Substitutions in a minibinder against a Jatrophihabitans helix-turn-helix protein

The target was a helix-turn-helix protein from Jatrophihabitans, possibly a single domain of it.

Target sequence: MQMRVRDLAALTAYVRLLGVSQRRLAGDAGVGHATVNHLLSGRRRHCSAETAAAIERALGCPSGLFFEPVDPVEARVLATRRVTR

Starting binder sequence: QEAEEAIALLRFFIKYFSRRLARSPPPPHPSPEEREEERAYIRWGERVIRKLRRRRRDEPIRELIDRLEELLRRFRRRQ

All structures and outcomes below were computed by structure prediction, and none was measured in a lab.

The first design made the substitution V48I in the binder's second helix, where valine only grazed target Y14 and L17. Predicted affinity stayed about level. Isoleucine rested more fully against both, while binder Y41 lost a hydrogen bond to the backbone of target S63. The starting sequence remained the best design so far.

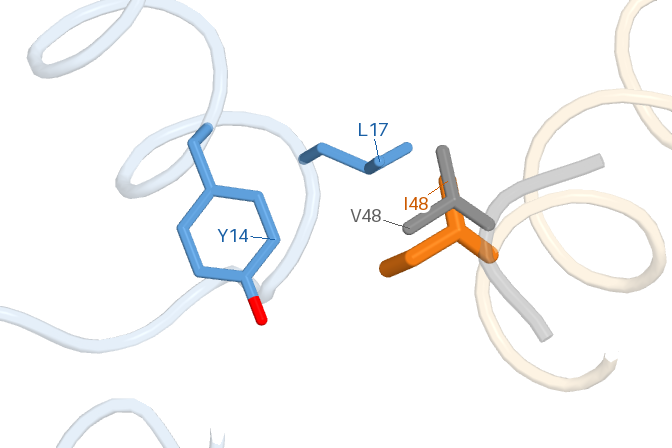
V48I beside target Y14 and L17, with the old side chain in gray, the new one in orange and target residues in blue. The close-ups each come from a single predicted structure, whose polar contacts are dashed; some don't hold up in repeat predictions, and the text doesn't count them.

L9F and F12Y came together in the first helix. Binder L9 had touched target A10, A13 and Y14, and binder F12 lay against target R6, D7, A10, L65 and F66. The pair was expected to hurt and was dropped. F9 exchanged the two alanines for target F66, while Y12 lost target R6 but hydrogen-bonded to the target's L65 backbone. This design alone could not assign the loss to either substitution.

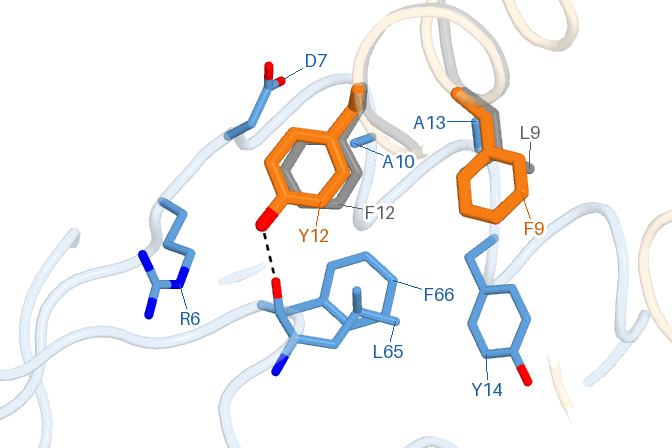
L9F and F12Y with target R6, D7, A10, A13, Y14, L65 and F66.

E5D shortened a first-helix glutamate that leaned on target R16 and formed a salt bridge with it. Predicted affinity rose, making this the best design so far. Aspartate kept the bridge and now touched target A13. The shorter side chain may hold the charge pair with less flexibility.

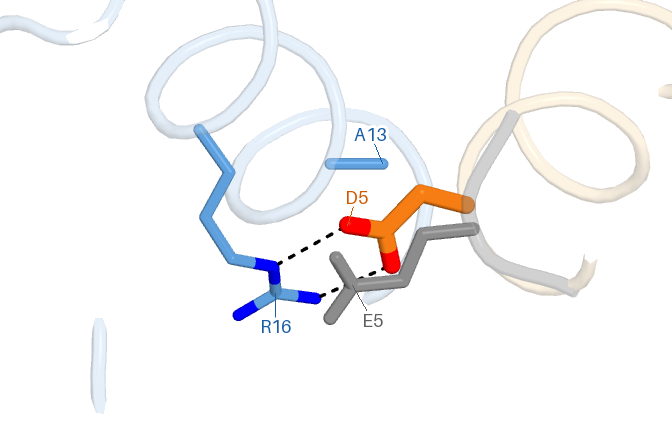
E5D with target A13 and R16.

E37R reversed a charge in the second helix, at a residue with no lasting target contact. The prediction hardly moved, and E37 was kept. Arginine only brushed target S63.

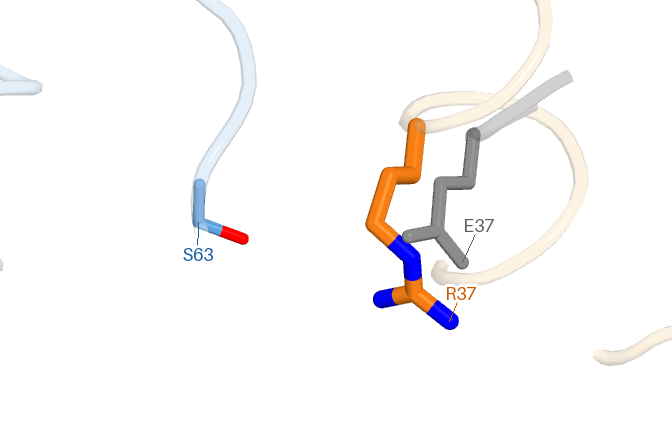
E37R near target S63.

Y16F removed the hydroxyl from a first-helix tyrosine resting on target L65. It was expected to make little difference and was set aside. Phenylalanine kept that contact, suggesting that the hydroxyl contributed little. Binder R19 also came near the like-charged target R6.

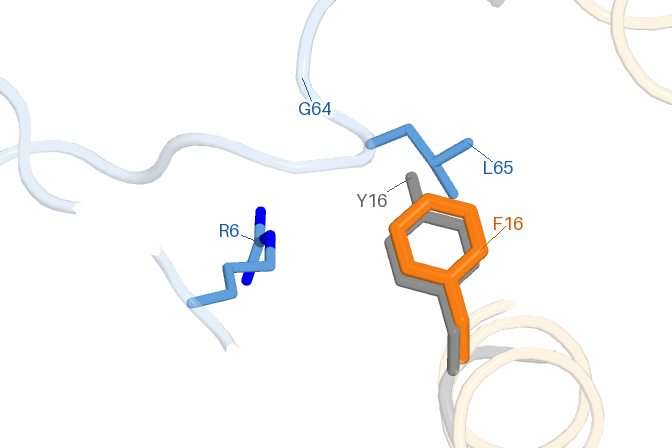
Y16F with target R6, G64 and L65.

A8V enlarged a first-helix residue at the fringe of target A9 and A10. Predicted affinity held steady, so alanine stayed. Valine met both target alanines more firmly and binder Y16 reached target R6, but these additions apparently mattered little.

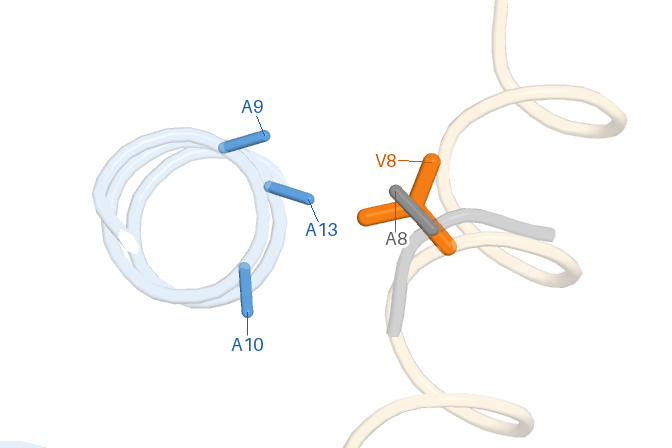
A8V with target A9, A10 and A13.

W44L replaced a second-helix tryptophan that hydrogen-bonded to target Y14 and covered target Y14, C61, P62 and L65. The outcome was essentially unchanged, and W44 was retained. Leucine touched only Y14 and P62 of that group, and binder L52 lost target L17. New contacts from binder A8 to target A9 and binder Y41 to target L65 may have compensated.

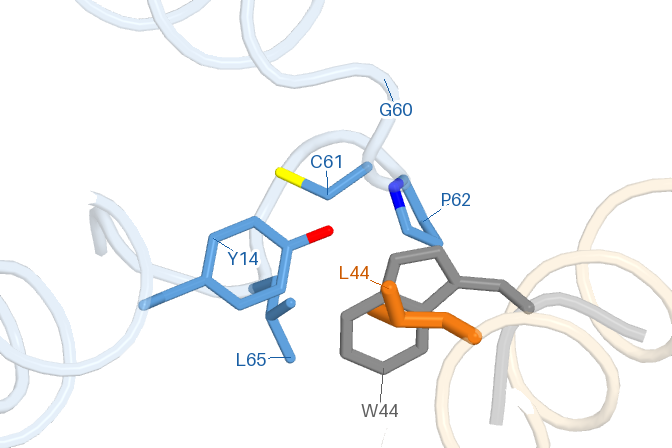
W44L with target Y14, G60, C61, P62 and L65.

R23W changed a binder loop residue that had no regular partner on the target. It was expected neither to help nor to hurt, and was not kept. Tryptophan found no partner either.

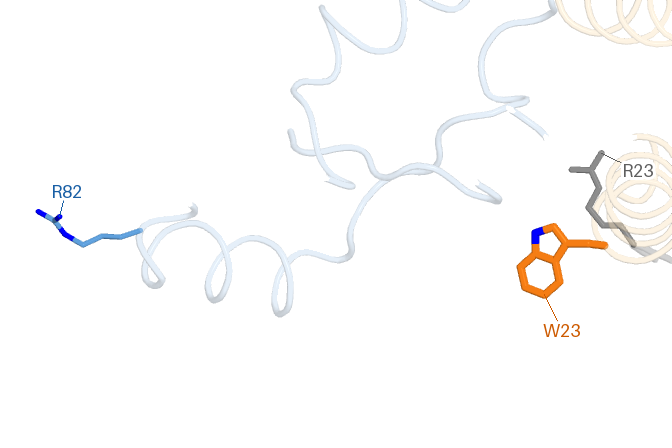
R23W with target R82.

Q1T and S24F altered two binder loop positions. Q1 had skimmed target R16, and S24 made no consistent contact. Predicted affinity was about the same, so neither was carried forward. Both new residues stayed clear of the target.

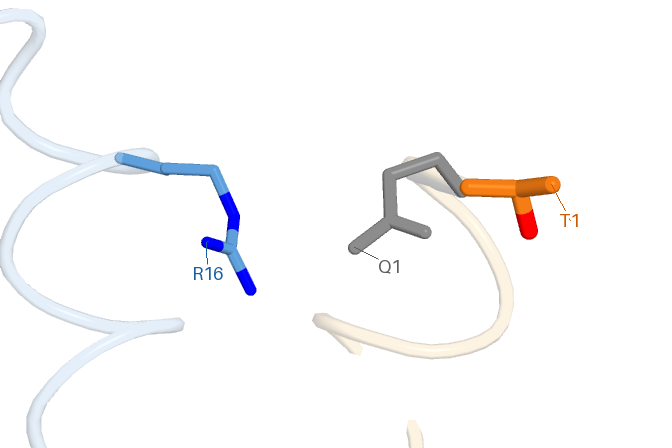
Q1T with target R16.

F13R and Y41K put a positive charge in each of the first two helices. Binder F13 had rested on target L65, while binder Y41 lay against target P62 and hydrogen-bonded to the target's S63 backbone. Predicted affinity fell sharply, and the pair was discarded. The binder could no longer be placed reliably on the target. Charges probably suited this nonpolar patch poorly, though their separate effects were unknown.

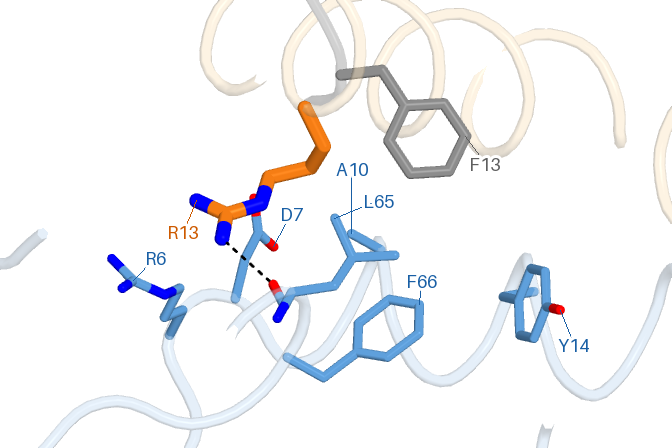
F13R with target R6, D7, A10, Y14, L65 and F66.

Y16M exchanged the binder's ring on target L65 for a flexible, nonpolar chain. This was expected to help, and it joined E5D in the best design so far. Methionine touched both target L65 and R6. Binder F13 gained target Y14, while binder Y41 lost its hydrogen bond to target S63. Methionine may fit along the arginine's carbon chain better than either tyrosine or phenylalanine.

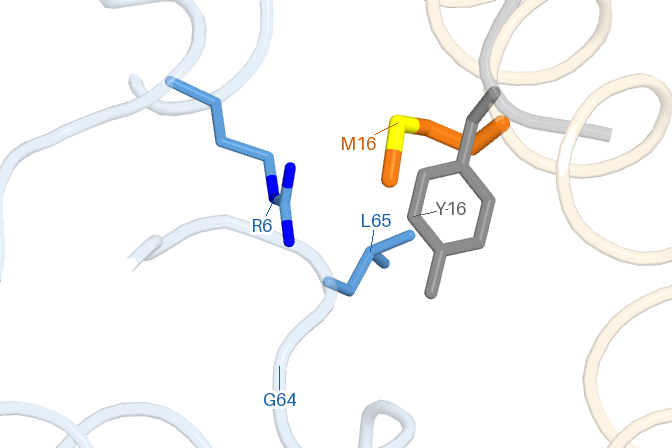
Y16M with target R6, G64 and L65.

E37R was tried again with M16 present, the binder's glutamate still lacking a stable contact. This time predicted affinity fell, and E37 stayed. Arginine again just brushed target S63. Binder Y41 regained its hydrogen bond and binder A8 met target A9, but the two contacts gained with Y16M, to target R6 and Y14, disappeared. That trade might explain the loss, although the contacts did not show how R37 caused it.

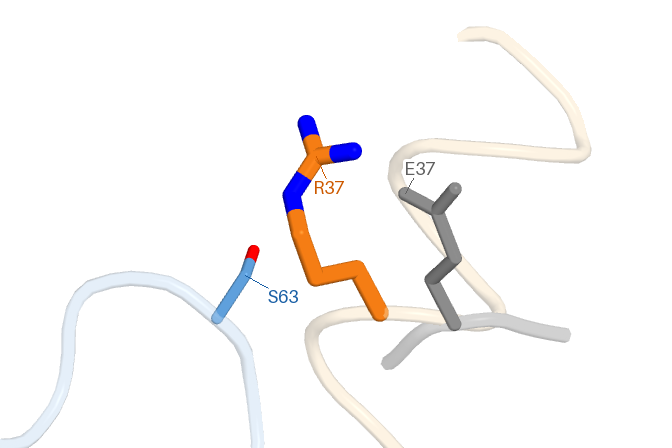
E37R near target S63.

F12Y was next paired with F13L. Binder F12 sat among target R6, D7, A10, L65 and F66, and binder F13 was touching target Y14. Predicted affinity rose, and both entered the best design so far. Y12 kept all of its neighbors and added a hydrogen bond to the target's L65 backbone. L13 settled against target L65, while binder L9 lost target A10 and A13. Neither substitution could be credited alone, but the result cast suspicion on L9F for the earlier pair's loss.

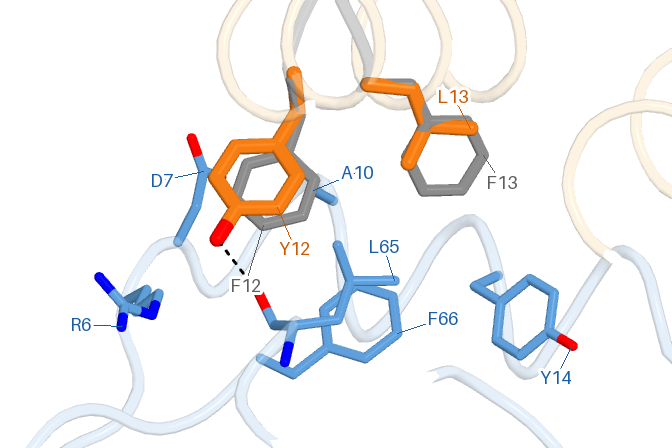
F12Y and F13L with target R6, D7, A10, Y14, L65 and F66.

W44L was revisited on this background, where the binder's tryptophan covered target Y14, C61, P62 and L65 and hydrogen-bonded to Y14 and the G60 backbone. Now it was expected to help, and this became the best design so far. Leucine kept contact with Y14, C61, P62 and L65, and binder R47 took over both hydrogen bonds. Binder A40 reached target P62, while binder R55 lost its hold on target L17. The smaller residue may have made room for R47. Its earlier neutral result suggested that the benefit depended on the intervening substitutions at binder positions 12, 13 and 16.

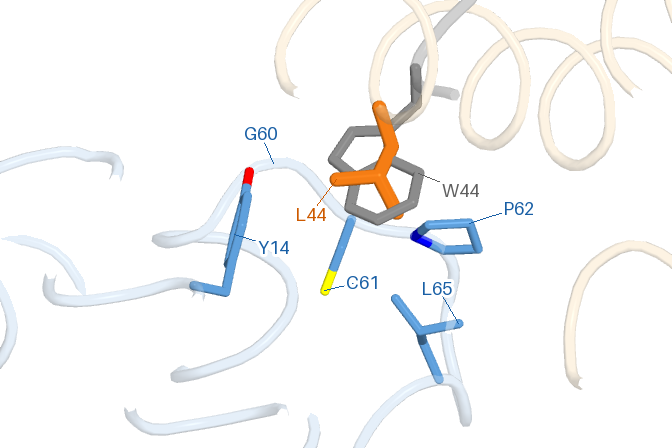
W44L with target Y14, G60, C61, P62 and L65.

I7V trimmed a first-helix residue that did not engage the target. No appreciable change was predicted, and I7 was kept. Valine was likewise out of contact.

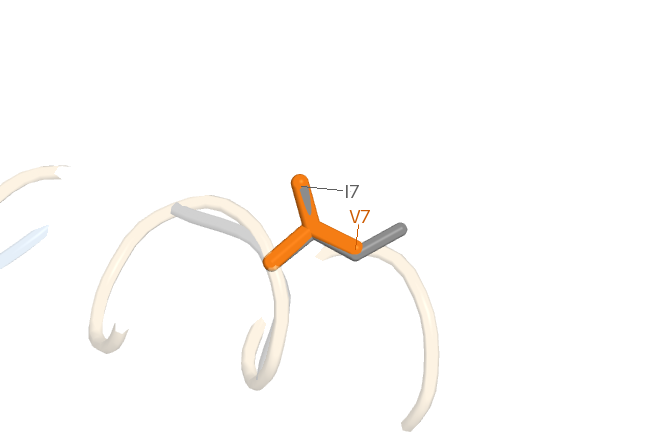
I7V, with no target residue close enough to be drawn.

L9Y put a ring in place of the first-helix leucine resting on target Y14. It was expected to hurt badly and was rejected. Tyrosine reached target Y14, L17 and F66, but binder L44 lost target L65 and binder V48 lost target Y14. The ring probably crowded the second helix away from its contacts. Excess bulk would also fit the loss in the design containing L9F.

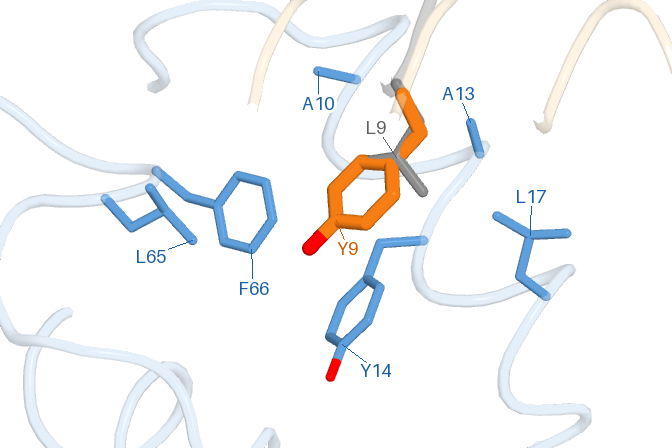
L9Y with target A10, A13, Y14, L17, L65 and F66.

R55M removed a charge from a second-helix residue that was by then only grazing target L17. Predicted affinity barely shifted, and R55 stayed. Methionine made similarly light contact, and binder L44 lost target L65.

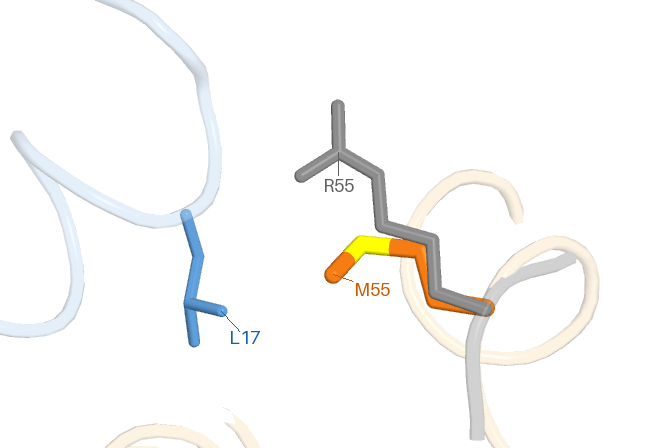
R55M with target L17.

The best design overall carried E5D, F12Y, F13L, Y16M and W44L. Its predicted affinity was far above that of the start, and its interface was modelled with confidence.

Final binder sequence: QEAEDAIALLRYLIKMFSRRLARSPPPPHPSPEEREEERAYIRLGERVIRKLRRRRRDEPIRELIDRLEELLRRFRRRQ

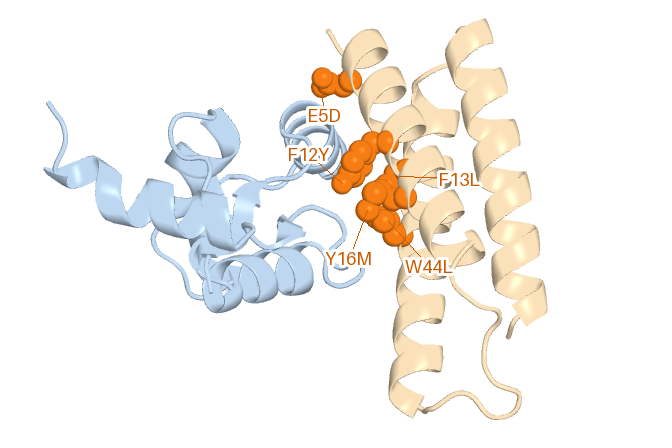
The final complex, with the target in pale blue, the binder in pale orange and side chains that differ from the start as orange spheres.

The predictions favored a binder that covers the target's largely nonpolar surface at Y14, L17, P62, L65 and F66, with polar contacts around it. In the first helix, they favored a short acid at position 5 for target R16, leucine at 9 against target Y14, and methionine at 16 spanning target R6 and L65. Tyrosine at 12 and leucine at 13 were favored as a pair, supplying a hydrogen bond to the target's L65 backbone and nonpolar contact with its side chain.

In the second helix, leucine at 44 was favored once those residues were in place, with binder R47 hydrogen-bonding to target Y14 and G60. Binder A40 and Y41 covered target P62, and binder V48, K51 and L52 gathered around target L17.

The predictions argued against an aromatic ring at binder position 9, positive charges at 13 and 41 together, and arginine at 37 once M16 was present. Substitutions at binder positions 1, 7, 8, 23, 24 and 55, peripheral to the interface or outside it, offered no predicted gain. Extra contacts alone were a poor guide, since a larger side chain could touch more of the target while its neighbors touched less.